A phenylalanine on the C-terminal helix of a bacterial orotate phosphoribosyltransferase sat at the centre of this binding site. Alanines, threonines and a leucine gave that helix a largely nonpolar face, and a neighbouring pair of strands supplied a more polar edge. The starting design, a 75-residue minibinder, laid its first two helices across this surface.

Target sequence: MTTRPDHGALVRRLFEIGALRFGEFTLKSGITSPFYIDLRVVISHPDVLARIGALMAQAVSRCRADRIAGIPYAGLPVAVATSLAGNVPLIYPRREEKAYGTKKRIEGLYTPGEQVVVIDDIITDGASKFEAIQPLEEAGLVVKDLVILIDREQGGRERLAARGYTLHAVLTISQCLDELERAGLVPAGLAGTARAFVRATRFA

Starting binder: GRPKTPEEKAMEAFGKAFERLAEKALKEPDEKKRREFARIIAEAISVLLANADLLSPDRVARLKELREELEKLFQ

Computed backbone of the complex, before any changes:
Amino acid sequence: MTTRPDHGALVRRLFEIGALRFGEFTLKSGITSPFYIDLRVVISHPDVLARIGALMAQAVSRCRADRIAGIPYAGLPVAVATSLAGNVPLIYPRREEKAYGTKKRIEGLYTPGEQVVVIDDIITDGASKFEAIQPLEEAGLVVKDLVILIDREQGGRERLAARGYTLHAVLTISQCLDELERAGLVPAGLAGTARAFVRATRFA
Amino acid sequence: GRPKTPEEKAMEAFGKAFERLAEKALKEPDEKKRREFARIIAEAISVLLANADLLSPDRVARLKELREELEKLFQ
């Protein structure tokens, strides 16, 4: 699979701003990780955020979508950018239940029966996506497609497909590694090791 | 010695991650899954060891030991 020219430029820019990094990182859990993806930094770069929104809106336009649903919290900035770029209405499921009254967990306006594309920044094994989909479907919305900026190739596509959902990823981690190596931003030895790591962690 | 480069730091982090994956593979109870996992991790360690000059000697020694253990599982 060949990275498209406009996707390649995005990958290089994500690396430049520190959203994709290699090194020795201590995660919140205390585990050492050899690379780090932090898409939160994108919100401080309006040009990058707008570019992401445009690319994701193109993916949404190829789906049946009455509106999009962003996954809180990390997916919301990208979902807003996508909504603005594609002129598509946005809703989102709350992370917490309301303490009183109704069990409504969705912010924004919708009508039961409408078809919604789910928007998020990253997918790994896909398990957390079902938690976000559940309140949408319980509200009577139809979900078939997810549009996500980065697929880390950790089985999420297959897990979603097994449940009848289609993943549309703008980028895969393999495409990111290929572009960074091609552009001379990551040495071939490091890129090769990272690819082996992606394959190995999928079996974990 | 000089401070480690970002590449050297990343390679050490991969080494630690592969050691952890190797230990997990050795403990996998399903024989068929264990053999496949062991093959994949041993191959990944070989890729990493092709760049052994970017790793500490202790890391290299440990990875070689683990690869040898994994290789016994799938011959």
């Amino acid at each position: 699979m060949t990275t498209r020219p406009d996707h390649g430029a995005l990958v290089r820019r994500l690396f430049e701003i520190g959203a994709l990094r290699f090194g020795e990182f201590t995660l919140k859990s205390g585990i050492t990780s050899p690379f780090y993806i932090d898409l939160r930094v994108v919100i401080s770069h309006p040009d990058v955020l707008a570019r992401i929104g445009a690319l994701m809106a193109q993916a949404v336009s190829r789906c049946r979508a009455d509106r999009i649903a962003g996954i809180p919290y990390a997916g919301l900035p990208v979902a807003v950018a996508t909504s603005l770029a594609g002129n598509v209405p946005l809703i989102y499921p709350r992370r917490e239940e309301k303490a009183y009254g109704t069990k409504k967990r969705i912010e924004g306006l919708y009508t039961p029966g409408e078809q919604v594309v789910v928007i998020d920044d990253i997918i790994t094994d896909g398990a957390s996506k079902f938690e976000a989909i559940q309140p949408l479907e319980e509200a009577g919305l139809v979900v078939k497609d997810l549009v996500i900026l980065i697929d880390r190739e950790q089985g999420g596509r297959e897990r979603l497909a097994a449940r009848g959902y289609t993943l549309h990823a703008v980028l895969t981690i393999s495409q990111c590694l290929d572009e960074l190596e091609r552009a001379g931003l990551v040495p071939a030895g490091l890129a090769g090791t990272a690819r082996a790591f992606v394959r190995a962690t999928r079996f974990a | 010695g000089r401070p480690k480069t970002p590449e050297e730091k990343a390679m050490e982090a991969f080494g630690k991650a592969f050691e952890r994956l190797a230990e997990k593979a050795l403990k996998e109870p399903d024989e068929k899954k264990r053999r496949e996992f062991a093959r994949i991790i041993a191959e990944a360690i070989s890729v990493l060891l092709a760049n052994a000059d970017l790793l500490s000697p202790d890391r290299v020694a440990r990875l070689k030991e683990l690869r040898e253990e994994l290789e016994k599982l799938f011959q």

All structures and outcomes here were computed rather than measured, with the effect of each replacement inferred from the predicted interface. Each variant was compared with the parent sequence, meaning the best design up to that point.

## Ala10→Leu

Ala10→Leu gave a loss in predicted affinity. The alanine, on the binder's first helix, had rested against target Phe22 and Leu190. Leucine reached the same residues, but binder Met11, Ala13 and Phe14 lost touch with target Thr193, Glu24 and Phe35, respectively. Its length may have nudged the helix out of place.

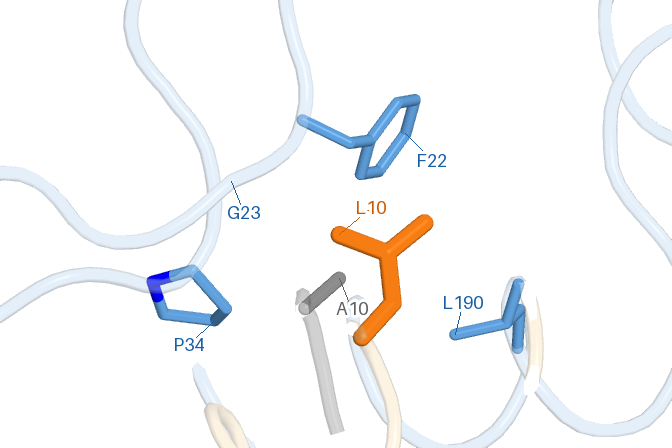
Ala10→Leu, with the old side chain in gray, the new one in orange, and target Phe22, Gly23, Pro34 and Leu190 in blue. Each close-up shows one of several predicted models, with close polar atoms joined by dashes; the text follows the consensus of the predictions, so the two can differ.

## Ala13→Ser

The predicted effect of Ala13→Ser was that binding became neither stronger nor weaker. Serine lay against target Glu24 and Pro34 just as alanine had, so this spot on the first helix seemed to have room for a hydroxyl but no use for one. The alanine stayed.

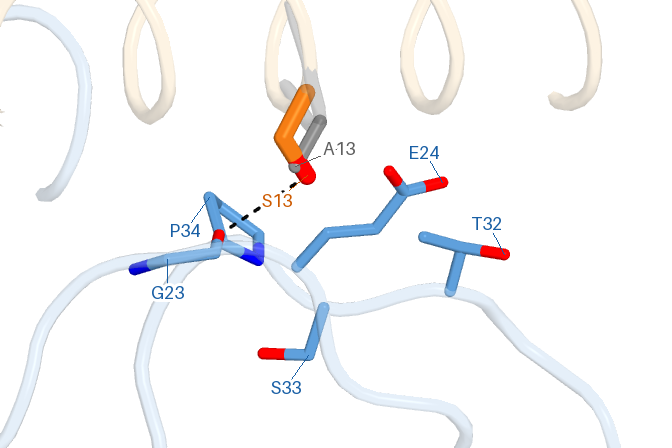
Ala13→Ser beside target Glu24, Thr32 and Pro34.

## Ala13→Arg/Ile40→Phe

With Ala13→Arg/Ile40→Phe in place, the binder was predicted to fall far short of the parent sequence. Ala13 had fitted against target Glu24 and Pro34, and Ile40, on the second helix, against target Ala200 and Phe203. The variant could not be placed reliably on the target. Either larger side chain might have crowded the interface.

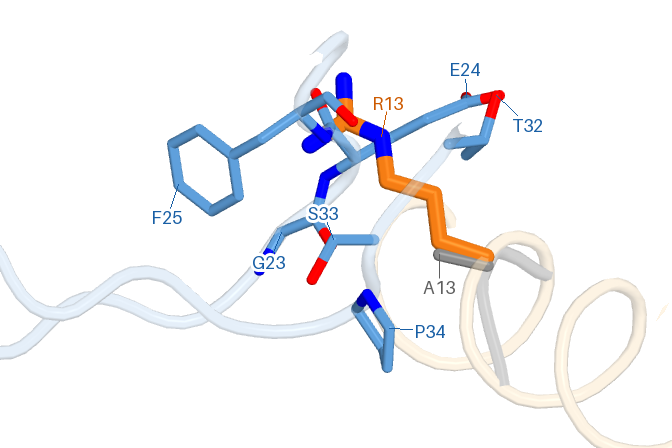
Ala13→Arg, laid onto the parent's pose, near target Glu24, Phe25 and Pro34.

## Phe14→Ala/Ala44→Pro

All told, the Phe14→Ala/Ala44→Pro variant was predicted to bind far more weakly. Binder Phe14 had bridged the two parts of the site, touching target Pro34 and Phe35 on one side and Leu190, Thr193, Ala194 and Phe197 on the other, while binder Ala44 had met target Ala196. No convincing complex emerged. Removing the ring probably left a cavity, and proline could also have distorted the second helix.

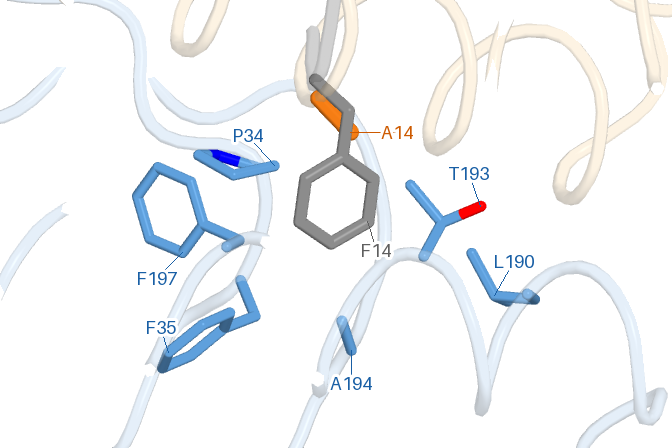
Phe14→Ala, superimposed on the parent's pose, among target Pro34, Leu190, Thr193 and Phe197.

## Val47→Ile

The Val47→Ile variant was essentially no different from the parent sequence in computed binding. Valine, on the second helix, had only grazed target Gly192, Thr193 and Ala196. Isoleucine did likewise and also brushed target Arg199, while binder Ala10 lost contact with target Leu190. The extra carbon made no firm contact, and valine was retained.

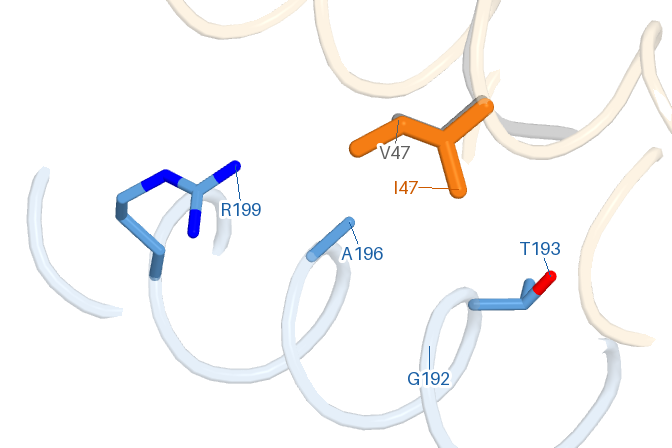
Val47→Ile opposite target Gly192, Thr193, Ala196 and Arg199.

## Phe14→His/Lys33→Gln

Modelled against the target, Phe14→His/Lys33→Gln showed a large loss in affinity. Its position on the target was too uncertain to read new contacts. Binder Lys33 had merely skimmed target Phe203, whereas Phe14 had been surrounded by mostly nonpolar side chains. The polar imidazole was therefore the likelier cause, though this pair could not establish that.

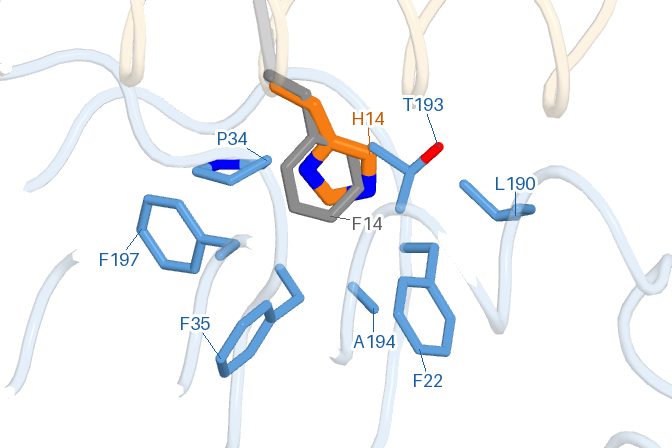
Phe14→His, laid onto the parent's pose, with target Phe22, Pro34, Leu190 and Phe197.

## Glu7→Leu

The expected effect of Glu7→Leu was weaker binding. Both side chains, near the start of the first helix, leaned on target Pro187. With leucine, however, binder Ala10 and Met11 drew away from target Leu190, and binder Phe14 from target Phe35. In this sequence, the added hydrophobic surface found no new partner and apparently unsettled its neighbours.

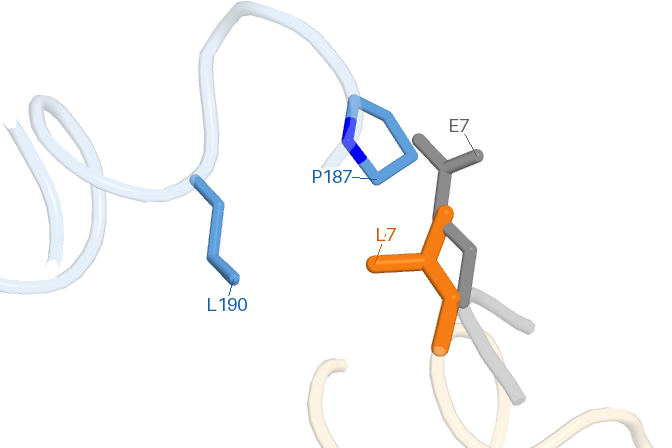
Glu7→Leu next to target Pro187 and Leu190.

## Lys16→Met/Glu36→Leu

Carrying Lys16→Met/Glu36→Leu, the binder was predicted to underperform the parent sequence by a wide margin. Lys16 had formed a salt bridge with target Glu24, and Glu36 had lain against target Phe203. The variant had no dependable binding orientation. Methionine cannot keep the ion pair, which was a plausible cause, but the replacement at binder position 36 may have contributed too.

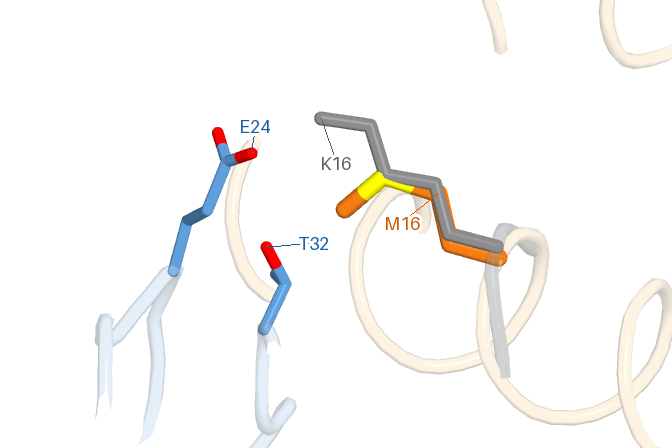
Lys16→Met, overlaid on the parent's pose, facing target Glu24 and Thr32.

## Phe18→Ala/Val47→Ile

Overall, the Phe18→Ala/Val47→Ile variant bound more weakly in the prediction. Phe18, on the first helix, had covered target Thr193, Ala196 and Phe197, and alanine kept no consistent contact. Binder Ile47 now settled on target Thr193, but binder Ala10 and Phe14 lost target Leu190 and Phe35, respectively. Since Val47→Ile alone had been neutral, the missing ring was the probable cause.

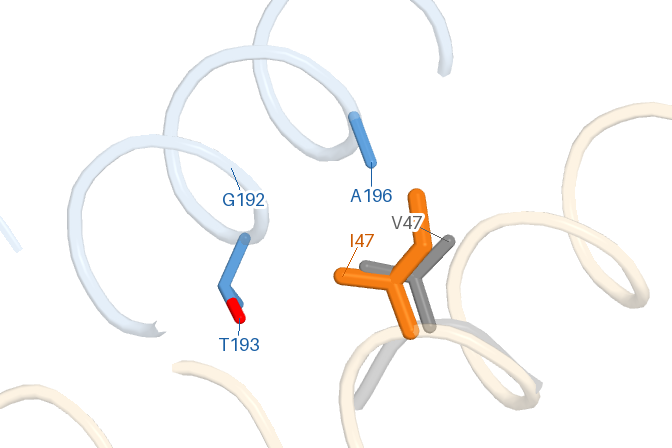
Val47→Ile alongside target Gly192, Thr193 and Ala196.

## Lys16→Arg/Arg20→Met

The Lys16→Arg/Arg20→Met variant was about equal to the parent sequence in predicted binding. Arg16 preserved the salt bridge to target Glu24, suggesting that either positive side chain could serve. Met20 gave up the arginine's packing against target Ile31 for glancing contact with Gly30 and Thr32, and binder Phe14 lost target Phe35. These losses carried no evident net cost, and neither replacement was kept.

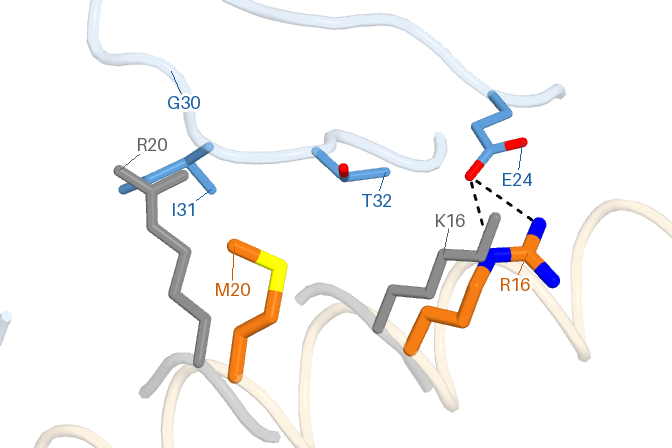
Lys16→Arg and Arg20→Met along target Glu24, Gly30, Ile31 and Thr32.

## Phe18→Asn

Phe18→Asn produced a large loss in computed affinity. A short polar amide replaced the ring that had spanned target Thr193, Ala196 and Phe197, and the complex was no longer well defined. Asparagine would cover little of that patch and be costly to strip of water, which may explain why it fared worse than the variant with alanine here.

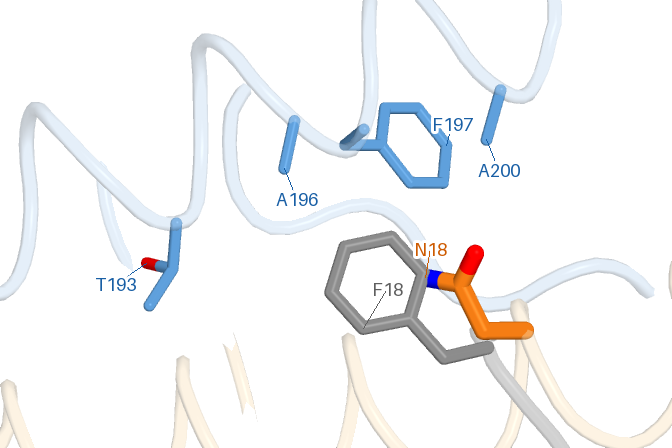
Phe18→Asn, laid onto the parent's pose, over target Thr193, Ala196, Phe197 and Ala200.

## Met11→Ile/Lys24→Leu

The predicted effect of Met11→Ile/Lys24→Leu was that binding weakened. Flexible Met11 had reached target Leu190 and Thr193, whereas the shorter, branched isoleucine kept only Leu190. At the far end of the first helix, Lys24 had grazed target Ala204, and leucine added just a light touch on target Ile31. The lost reach may have mattered, but neither replacement was tested alone.

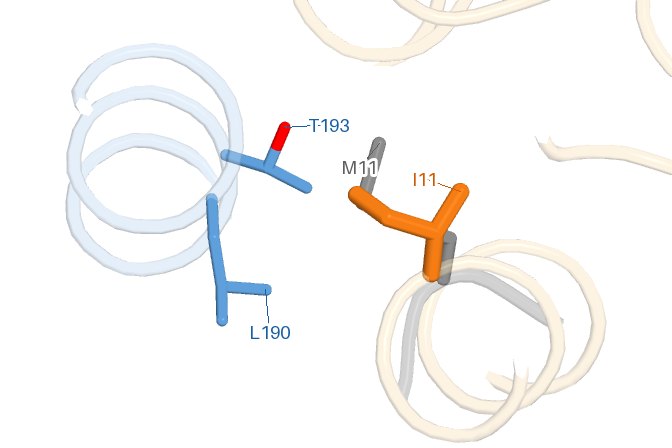
Met11→Ile beside target Leu190 and Thr193.

## Arg20→Gln/Lys33→Arg

With Arg20→Gln/Lys33→Arg in place, the binder was predicted to outbind the parent sequence. Gln20 kept the packing against target Ile31 and added hydrogen bonds to the backbone and side chain of target Thr32. Arg33 hydrogen-bonded to the backbone of target Phe203, which lysine had scarcely reached. Binder Lys16 also picked up target Thr32, while binder Phe14 lost target Phe35.

Both replacements found polar partners at the rim of the interface, so either could have produced the gain. The pair was carried forward in the new parent sequence.

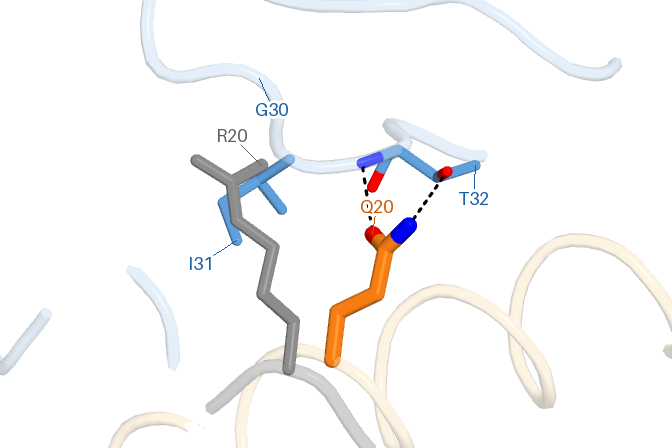
Arg20→Gln against target Gly30, Ile31 and Thr32.

## Glu7→Leu/Asn51→Gln

All told, the Glu7→Leu/Asn51→Gln variant was expected to bind more strongly. Leu7 kept the glutamate's contact with target Pro187 and this time also reached target Leu190. On the second helix, Gln51 settled against target Gly189, which the shorter asparagine had only brushed. Binder Ala10 lost its packing with target Leu190, and binder Met11 with target Thr193.

Glu7→Leu had been unfavourable in the starting design, so the gain may have come from Gln51, or from leucine fitting better in the altered sequence. Both replacements joined the parent sequence.

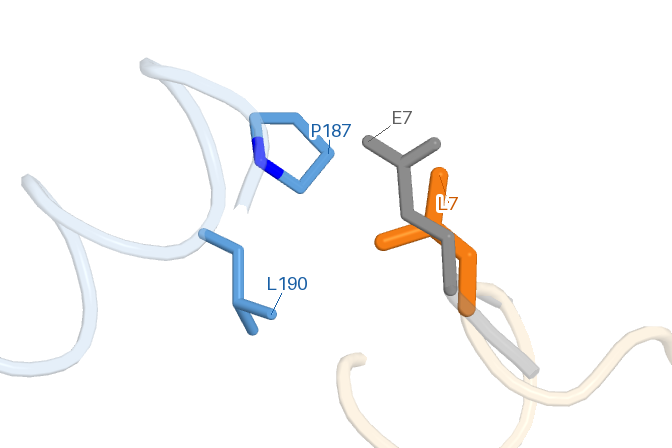
Glu7→Leu with target Pro187 and Leu190.

## Phe14→His

The Phe14→His variant was a far weaker predicted binder than the parent sequence. Histidine held on to target Pro34, Thr193 and Ala194 but lost Phe22, Leu190 and Phe197, the large hydrophobic residues of the pocket. Made alone, this replacement indicated that a smaller, polar ring could not stand in for phenylalanine.

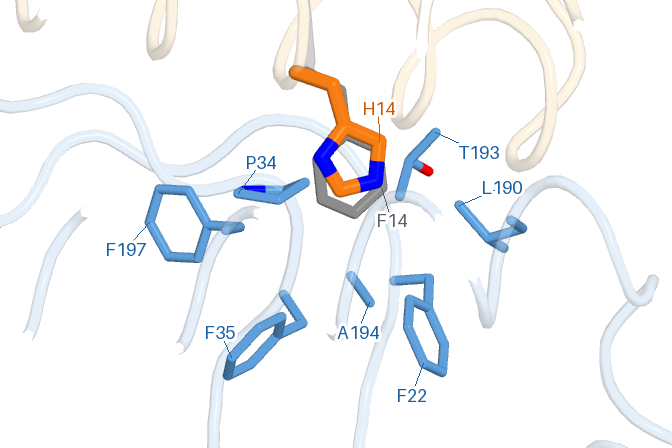
Phe14→His amid target Phe22, Pro34, Leu190, Thr193, Ala194 and Phe197.

## Ala10→Val

Ala10→Val brought a gain in predicted affinity. In this parent sequence, alanine made only fleeting contact with target Phe22, Gly23, Pro34 and Leu190. Valine packed against Phe22 and Leu190, and binder Met11 regained target Thr193. It seemed to fill the gap without the disruption seen with the longer leucine, although leucine had been tried in a different background. Valine was kept.

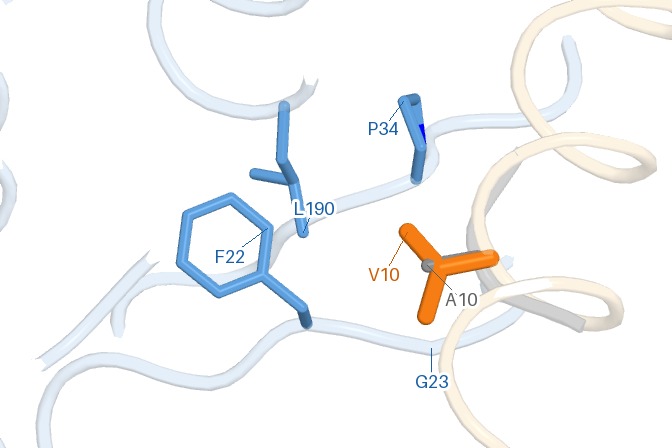
Ala10→Val facing target Phe22, Gly23, Pro34 and Leu190.

## Val10→Ala/Gln20→Arg

The computed effect of Val10→Ala/Gln20→Arg was weaker binding. Ala10 touched target Phe22 and Gly23 but let go of Leu190, and Arg20 only skimmed target Ile31 and Thr32, without glutamine's hydrogen bonds. Binder Met11 gained target Leu190, but binder Ala17 and Leu21 lost target Thr32 and Phe197, respectively. Undoing the valine was already expected to cost something, so the share due to position 20 remained uncertain. Neither reversal was adopted.

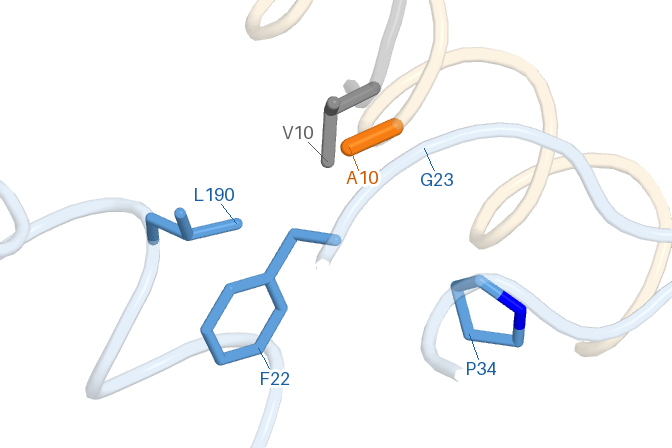
Val10→Ala near target Phe22, Gly23, Pro34 and Leu190.

## The final design

The best design combined Glu7→Leu/Ala10→Val/Arg20→Gln/Lys33→Arg/Asn51→Gln. It was predicted to bind far better than the starting design, and its interface was modelled with confidence.

Final binder: GRPKTPLEKVMEAFGKAFEQLAEKALKEPDEKRRREFARIIAEAISVLLAQADLLSPDRVARLKELREELEKLFQ

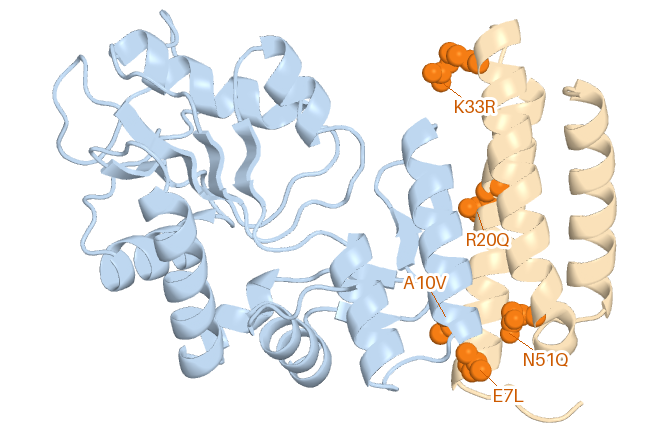
The whole final complex, with the target in pale blue, the binder in pale orange and the side chains that differ from the start as orange spheres.

## What this target wanted

The predictions favoured an aromatic core on the binder's first helix: Phe14 between target Pro34, Leu190 and Phe197, and Phe18 across target Thr193, Ala196 and Phe197. Every variant that made either smaller or more polar lost ground. Beside that core, they favoured a compact valine at binder position 10, against target Phe22 and Leu190, and accepted alanine or serine at 13. Binder Met11 was safest left alone, and Leu7 was favoured only in the later sequence, together with Gln51.

Along the target's strands, the favoured designs kept a positive charge at binder position 16 for target Glu24 and placed glutamine at 20 to hydrogen-bond with target Thr32. Binder Arg33 arrived with that glutamine, although its own hydrogen bond was not among the final contacts. On the second helix, binder Phe37, Ile40, Ile41, Ala44, Val47 and Leu48 supplied a nonpolar face that followed the target from Thr193 to Ala204.

The predictions argued most clearly against a polar residue at binder position 14 or 18. With less certainty, because these replacements came in pairs, they also argued against added bulk at 13 or 40, proline at 44, and exchanging the charges at 16 and 36 for hydrophobic side chains.